The target is an HTH arsR-type domain-containing protein: MSIDVSLALKALDNPTRLKILNWLKEPRRHFPSQEVDPETTGVCVSIIQDKAGLSQPTVSLYLSTLQRAQLVTSQRIGPWTYYKRNEASIALLKEALGELI

The starting binder is a nanobody, numbered sequentially along its chain: EVQLVESGGGVVQPGGSLRLSCAASGFTFSFFDMYWYRQAAGIERELIASIYFNGSTYYVDSVKGRFTISRDNSENTMYLQMNSLRAEDTGLYYCAAAGHRGRPPYRADFYWGQGTLVTVSS

In silico complex, binder last:
């Protein structure tokens, strides 16, 4: 498995997308209001939206940007989409960056 | 007043079947997403199945293919058909409901029944 470092760096070049990714590192801590367990299932788009204070189109764009860069994964459960941090890809990114800088 | 009343629990042998019902009142049933949770002794209750206002369903892996959730909006009732029951299915089964608002409900938005006991023993 490989990661596109340039695409990942572009996806991270936004303070709010960085915040979202950091919150997903400890999702039970940051999203205690979600009944479905955010650690095992992920955090729903609308609950991320509420914490970020963003419009729905903006949060959807940000999450899709992170997903295209392989920094998050998603699953659909019923009508809802849940997002999780992609730990395997982020580990690869850290190693690739360590070689470059 | 919102009420959720579960029924249909009982004692059954492994491999057996039970059908649980949840009778709902105090809200517009067709606007609500409905949930079954299960609580084994000494463990937090866990989601096992959902049925949403639009009829779509969700099951956790441990019950897929064995349990079927359904709803009858004309009777304000949700059901859980449980087949091929195993000892680990033993627990208190809760009906839960939350209003559908175009987003998943927060923990505080859930209404809960009192539970019906299912015991699977040889």
């Amino acid at each position: 498995m490989s990661i596109d470092v340039s695409l990942a760096l572009k996806a991270l070049d936004n303070p709010t997308r960085l915040k979202i990714l950091n919150w997903l590192k400890e999702p039970r801590r940051h999203f205690p209001s979600q009944e479905v367990d955010p650690e095992t299932t992920g955090v729903c788009v609308s609950i991320i939206q509420d914490k970020a204070g963003l419009s729905q189109p903006t949060v959807s764009l940000y999450l899709s940007t992170l997903q295209r860069a392989q920094l998050v994964t998603s699953q659909r459960i019923g009508p809802w989409t849940y997002y999780k941090r992609n730990e395997a890809s982020i580990a690869l990114l850290k190693e690739a960056l360590g070689e470059l800088i | 007043e919102v009420q959720l009343v579960e029924s249909g629990g009982g004692v059954v042998q492994p491999g057996g079947s039970l059908r649980l019902s949840c009778a709902a009142s105090g809200f517009t049933f067709s606007f609500f997403d409905m949930y079954w949770y299960r609580q084994a002794a000494g463990i937090e209750r866990e989601l096992i199945a959902s049925i949403y206002f639009n009829g779509s369903t969700y099951y956790v892996d441990s019950v897929k293919g064995r349990f079927t959730i359904s709803r009858d909006n004309s009777e304000n009732t949700m059901y859980l058909q449980m087949n091929s029951l195993r000892a680990e299915d033993t627990g208190l089964y809760y009906c839960a409901a939350a209003g559908h608002r175009g987003r998943p409900p927060y923990r505080a938005d859930f209404y809960w029944g009192q539970g019906t006991l299912v015991t699977v023993s040889s």

Every structure and binding outcome described here is predicted by computation, and none has been measured.

What does Y52H/Y58I/P104F do to the starting binder, our first parent? In CDR2, Y52 rests on target G78 and P79, and Y58 on target I77; in CDR3, P104 lies against target C44 and W80. Predicted affinity falls sharply. The mutant has no reliable pose, and the effects of its three substitutions cannot be separated.

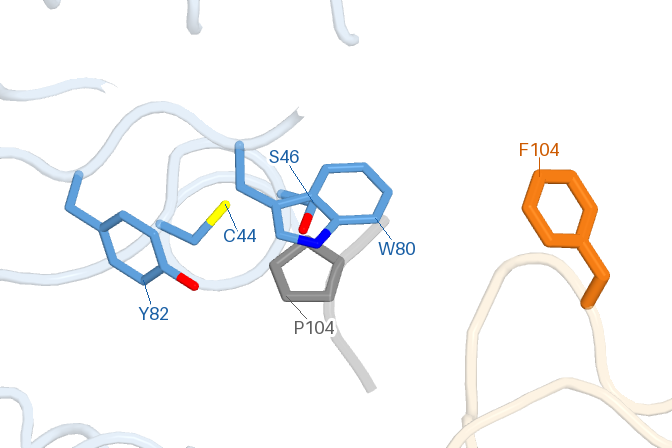
P104F laid onto the parent's pose near target C44, S46, W80 and Y82, with the old side chain gray, the new one orange and target residues blue. Dashes in these pictures mark polar contacts in a single prediction; the text follows the consensus of the predictions, so the two can differ.

How does Y52T fare, putting a small polar side chain where a ring covers target G78 and P79? Predicted affinity falls, and the binder's placement becomes uncertain. Threonine is probably too short to cover this loop, whose glycine and proline offer a surface suited to a flat ring.

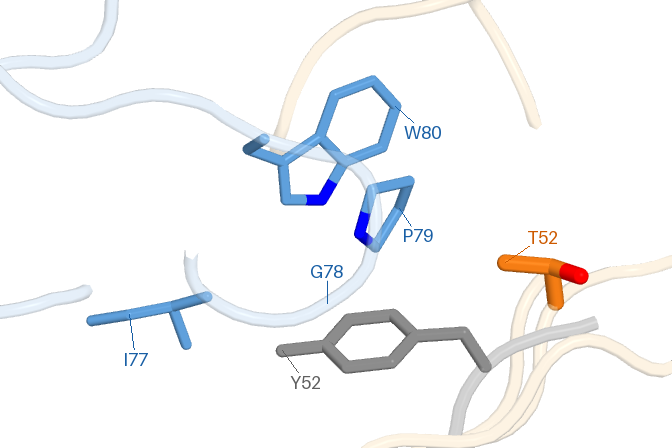
Y52T beside target I77, G78, P79 and W80.

What follows from H100R, at a CDR3 histidine that leans on target W80? Predicted affinity rises greatly, and this mutant becomes the parent. R100 makes no lasting contact itself, but binder P104 gains packing against target S46 and I47, and binder P105 gains a backbone hydrogen bond to target E35. The benefit seems indirect: replacing the histidine may let CDR3 settle more closely.

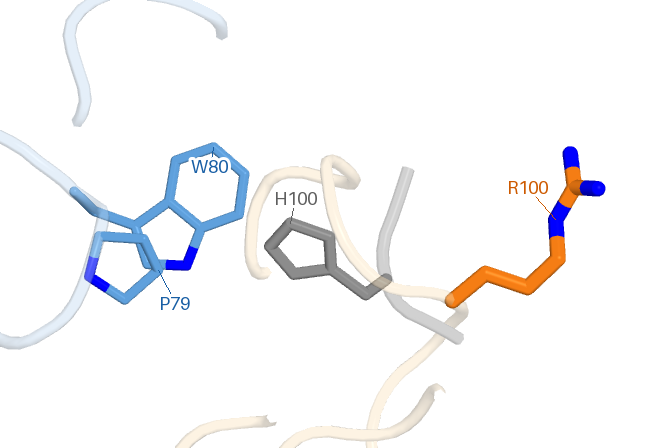
H100R beside target P79 and W80.

What happens with Y106M? This CDR3 tyrosine sits against target S33 and I47 and hydrogen-bonds to D50 on a target helix. Predicted affinity falls steeply, with no dependable pose. Methionine is hydrophobic but has neither the rigid ring nor the hydroxyl, and either loss could matter.

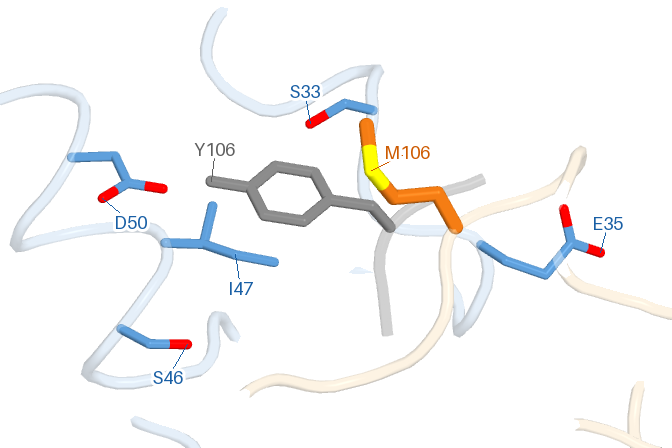
Y106M among target S33, E35, S46, I47 and D50.

How about P105V? The proline nestles among target V36, C44, W80 and Y82 while its backbone bonds to that of target E35. There is a large fall in predicted affinity, and no clear pose emerges. Valine is similar in size, so the cause may be the loss of proline's ring, which restrains the backbone and fits well against aromatic side chains.

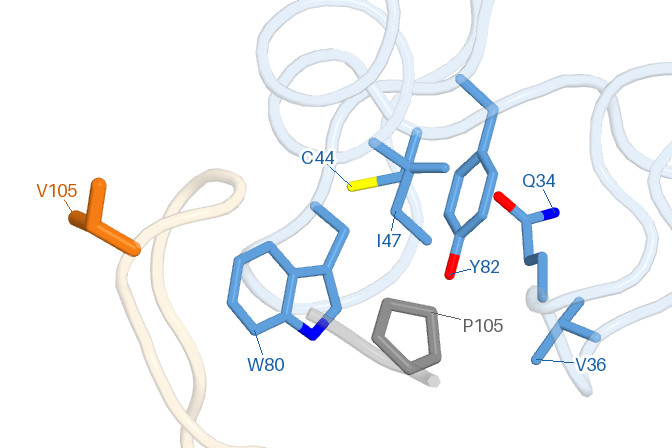
P105V laid onto the parent's pose, with target Q34, V36, C44, I47, W80 and Y82.

What comes of Y52F/R103Q/P105H? In the parent, Y52 covers target I77, G78 and P79, R103 grazes target W80, and P105 occupies the hollow by target W80 and Y82. Predicted affinity falls heavily, leaving the pose unresolved. Given P105V, the lost proline is a plausible cause, though this mutant does not isolate it.

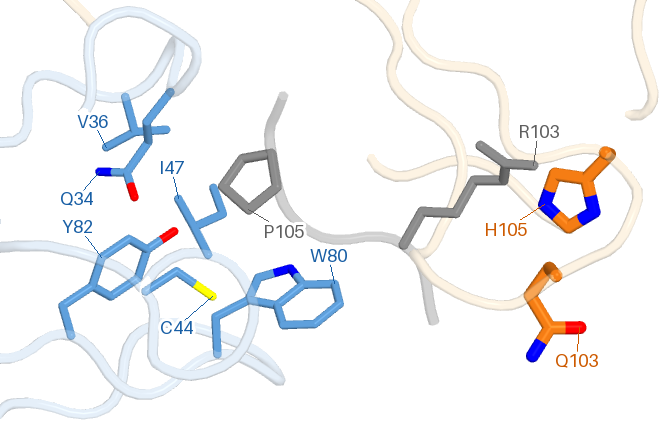
P105H and R103Q laid onto the parent's pose, with target Q34, V36, C44, I47, W80 and Y82.

And Y52F/F53K/R103Q? Two of those substitutions return, joined by one at F53, a CDR2 residue touching target P79. Predicted affinity rises, making this the new parent. F52 keeps the tyrosine's contacts, K53 has no stable partner, and Q103 still only brushes target W80. Binder P105 exchanges contact with target V36 for target I47. Phenylalanine may suit the nonpolar patch at target I77 to P79, but the gain belongs to the three substitutions together.

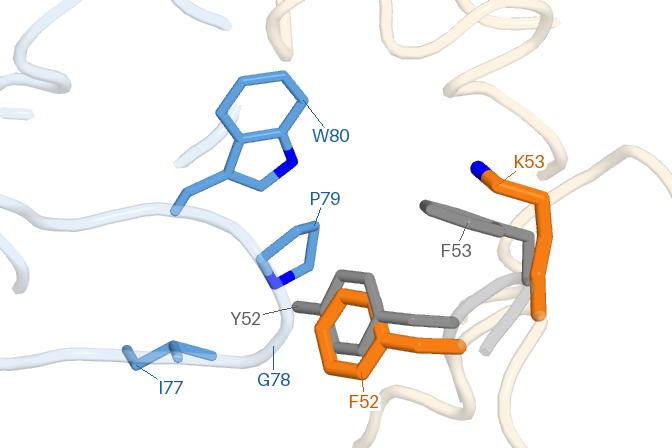
Y52F and F53K beside target I77, G78, P79 and W80.

What does F52Y do, returning a hydroxyl to the ring on target I77, G78 and P79? Predicted affinity falls sharply. The pose shifts, Y52 loses steady contact, and binder R107 loses its hydrogen bond to the backbone of target Q34. Tyrosine did pack here in earlier parents, so the hydroxyl's cost may depend on having K53 and Q103 in the binder.

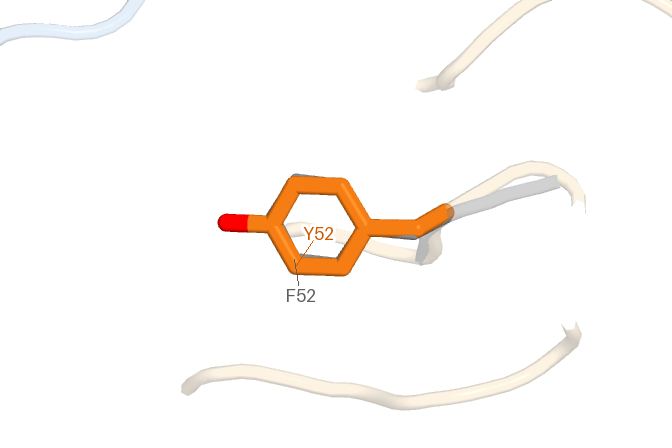
F52Y, with the parent laid onto the mutant's pose.

What is the effect of R107S? This CDR3 arginine hydrogen-bonds to the backbone of target P32 and Q34, pairs its own backbone with target S33, and lies against target E35 in a salt bridge. Predicted affinity falls a long way, and the binder cannot be placed reliably. Serine presumably lacks the reach and charge to hold this loop.

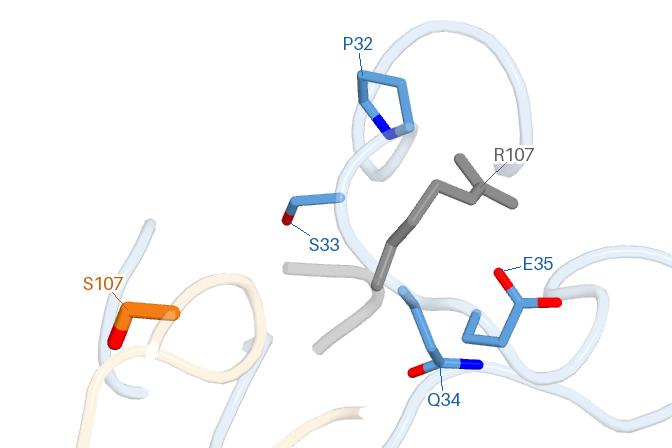
R107S laid onto the parent's pose, with target P32, S33, Q34 and E35.

How does S56D/P104L/Y106F compare? Binder S56 skims target G78, P104 meets target S46, I47 and W80, and Y106 contacts target S33, I47 and D50. The fall in predicted affinity is large, with no trustworthy pose. Phenylalanine cannot make the hydroxyl's bond to target D50, but the added charge or a loosened CDR3 could also be responsible.

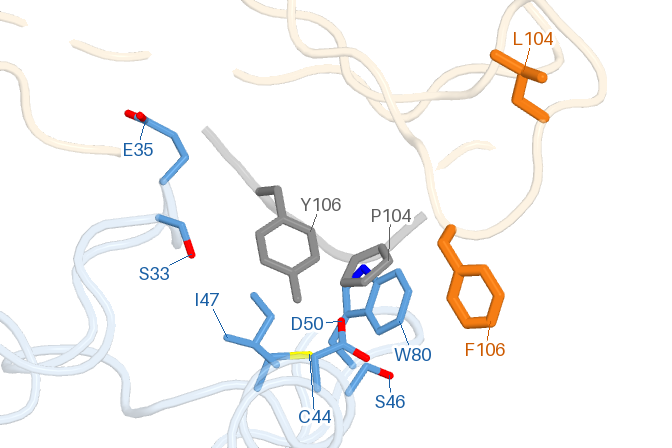
Y106F and P104L laid onto the parent's pose, with target S33, E35, C44, S46, I47, D50 and W80.

What about P105A/R107S/F110N? All three parent residues engage target E35, through a backbone bond, a salt bridge and packing, respectively. Predicted affinity falls steeply. The binder adopts another pose, where A105 has no steady contact, S107 grazes target Q56 and S60, and N110 hydrogen-bonds to target S60. These sparse contacts seem a poor replacement for the hold on E35.

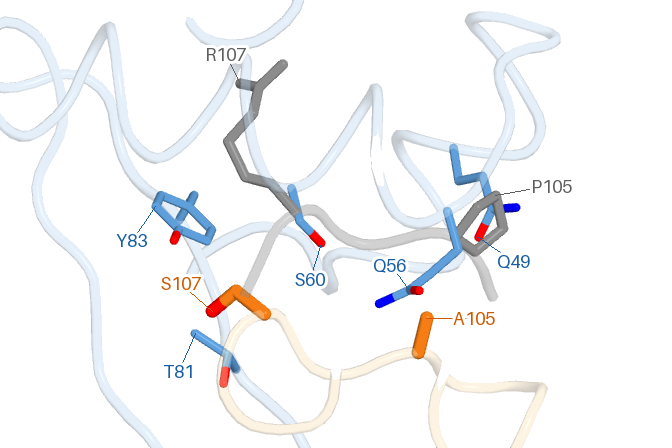
P105A and R107S, with the parent laid onto the mutant's pose near target Q49, Q56, S60, T81 and Y83.

Where does F52Y/Q103D/F110M lead? F52 covers target I77 to P79, Q103 lightly touches target W80, and F110 rests on target E35. Predicted affinity falls far below the parent's, and the pose is uncertain. F52Y alone causes a large fall, so little can be inferred about the other two substitutions.

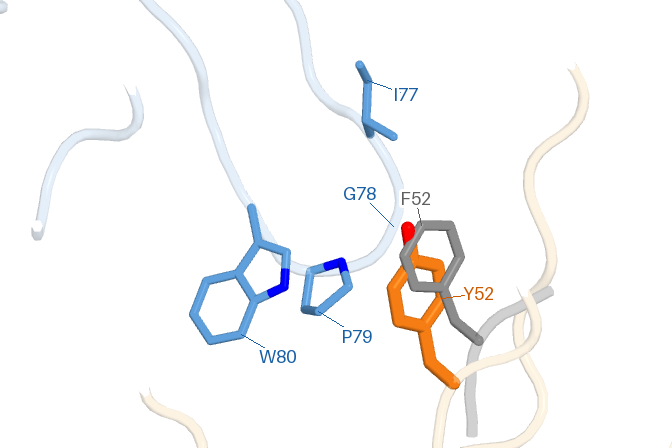
F52Y beside target I77, G78, P79 and W80.

What does G102F/Y106W/F110M change? G102 lies at the edge of target W80, Y106 spans target S33, I47 and D50, and F110 contacts target E35. Predicted affinity falls sharply, without a settled pose. Larger rings at 102 and 106 may crowd the interface, although no single substitution can be blamed.

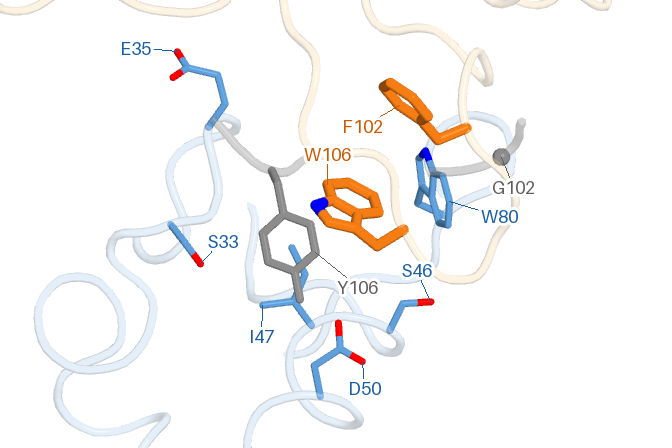
Y106W and G102F laid onto the parent's pose, with target S33, E35, S46, I47, D50 and W80.

How does the binder respond to Y58N, at the CDR2 ring lying on target I77? Its predicted affinity falls greatly, and no reliable placement remains. A short polar amide probably cannot cover the hydrophobic isoleucine as tyrosine does.

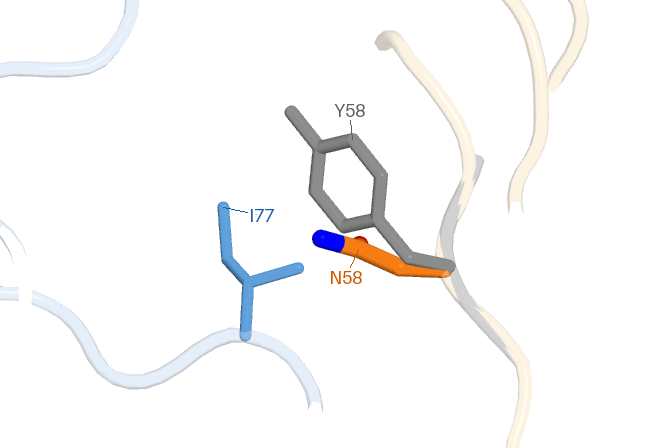
Y58N laid onto the parent's pose, with target I77.

What results from Y58L/P105A/F110Y? Y58 touches target I77, P105 sits among target C44, I47, W80 and Y82, and F110 meets target E35. Predicted affinity falls heavily, with the pose left in doubt. Smaller side chains at 58 and 105 may weaken packing in two places, while the hydroxyl at 110 has an unknown share.

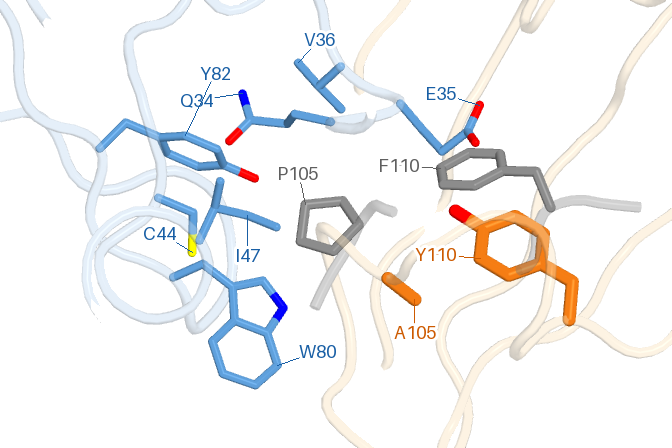
P105A and F110Y among target Q34, E35, V36, C44, I47, W80 and Y82.

What happens with P105H/R107S/F110I, which replaces the proline, arginine and phenylalanine gathered around target E35? Predicted affinity stays about level, and the parent is kept. The pose, however, is different. H105 hydrogen-bonds to target S46 and touches target I47, S107 hydrogen-bonds to target P79 and T81, and I110 lies against target Q56, P57 and S60. These contacts apparently compensate for those lost, so the result does not show that the parent's pose tolerates the substitutions.

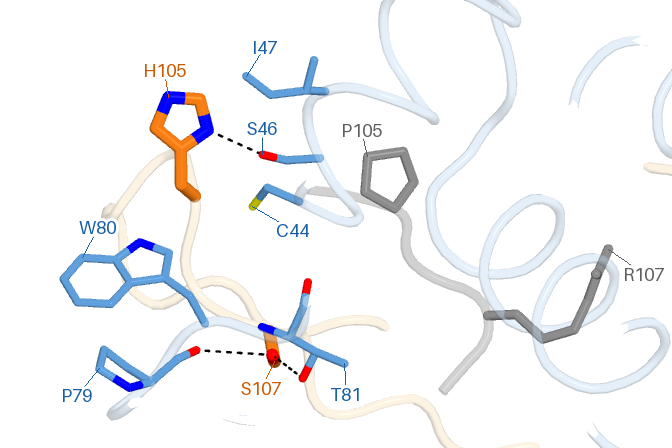
P105H and R107S, with the parent laid onto the mutant's pose near target C44, S46, I47, P79, W80 and T81.

What does G102A do, adding a methyl group where CDR3 just reaches target W80? Predicted affinity falls steeply, and no clear pose forms. So slight a contact does not explain this; the loop may need a backbone shape or a tight space that suits glycine.

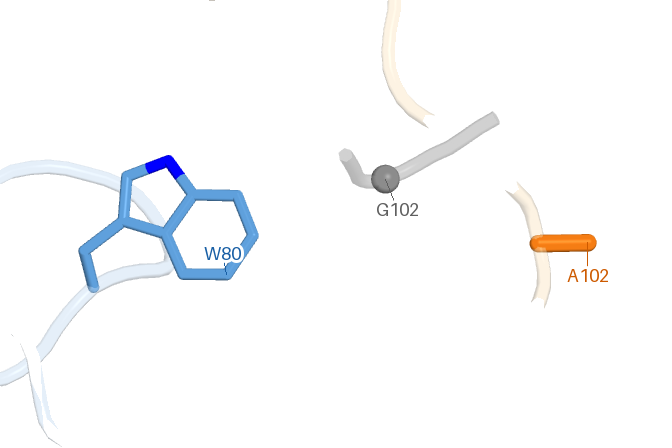
G102A laid onto the parent's pose, with target W80.

And Q103F, at the neighboring residue, also in glancing contact with target W80? Predicted affinity falls by a wide margin, with no dependable pose. The contacts offer no explanation. Since arginine and glutamine both appear in parents, this position may prefer a flexible polar side chain.

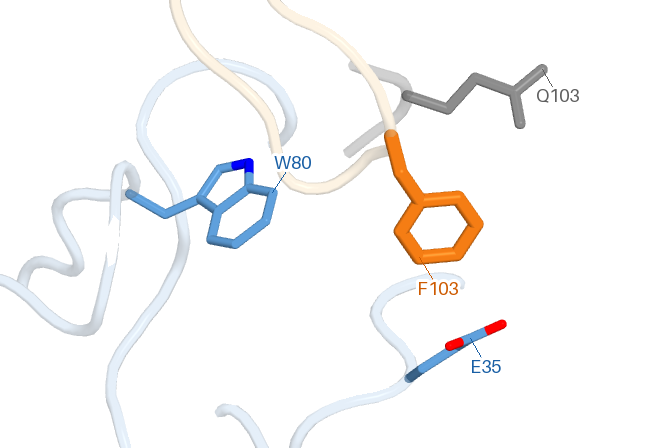
Q103F beside target E35 and W80.

The best design overall carries Y52F/F53K/H100R/R103Q, with predicted affinity far above the start and a confidently modelled interface: EVQLVESGGGVVQPGGSLRLSCAASGFTFSFFDMYWYRQAAGIERELIASIFKNGSTYYVDSVKGRFTISRDNSENTMYLQMNSLRAEDTGLYYCAAAGRRGQPPYRADFYWGQGTLVTVSS

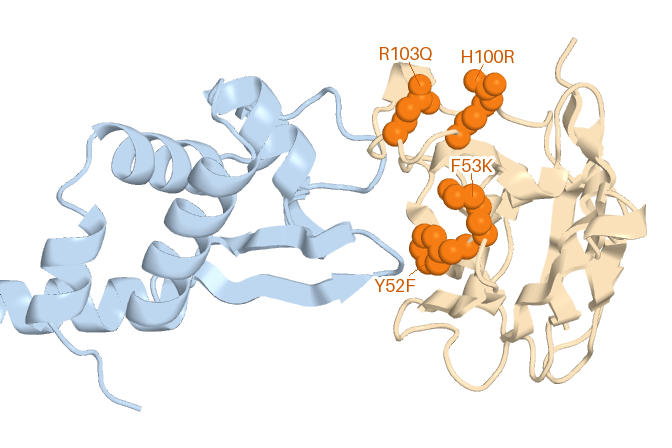
The whole final complex, with the target pale blue, the binder pale orange and side chains that differ from the start as orange spheres.

For this target, the predictions favor an interface centered on binder positions 104 to 107. Compact prolines fill the first two: P104 against target S46, I47 and W80, and P105 among target C44, I47, W80 and Y82. Position 106 wants tyrosine, with a ring for target S33 and I47 and a hydroxyl for target D50. Position 107 wants arginine, long and positive, to hold the target loop from P32 to E35. Binder F110 and the framework residues Y37 and W112 surround target E35 with aromatic rings, while framework L47 meets target V36.

In CDR2, the predictions favor rings over target I77 to P79, with phenylalanine at 52 and tyrosine at 58. They also favor arginine over histidine at binder position 100, glycine at 102 and glutamine over phenylalanine at 103, although these residues make little direct contact. To preserve this modelled pose, avoid small polar replacements for the CDR2 rings, a hydroxyl at 52 alongside K53 and Q103, added bulk at 102, and substitutions in the run from P104 to R107.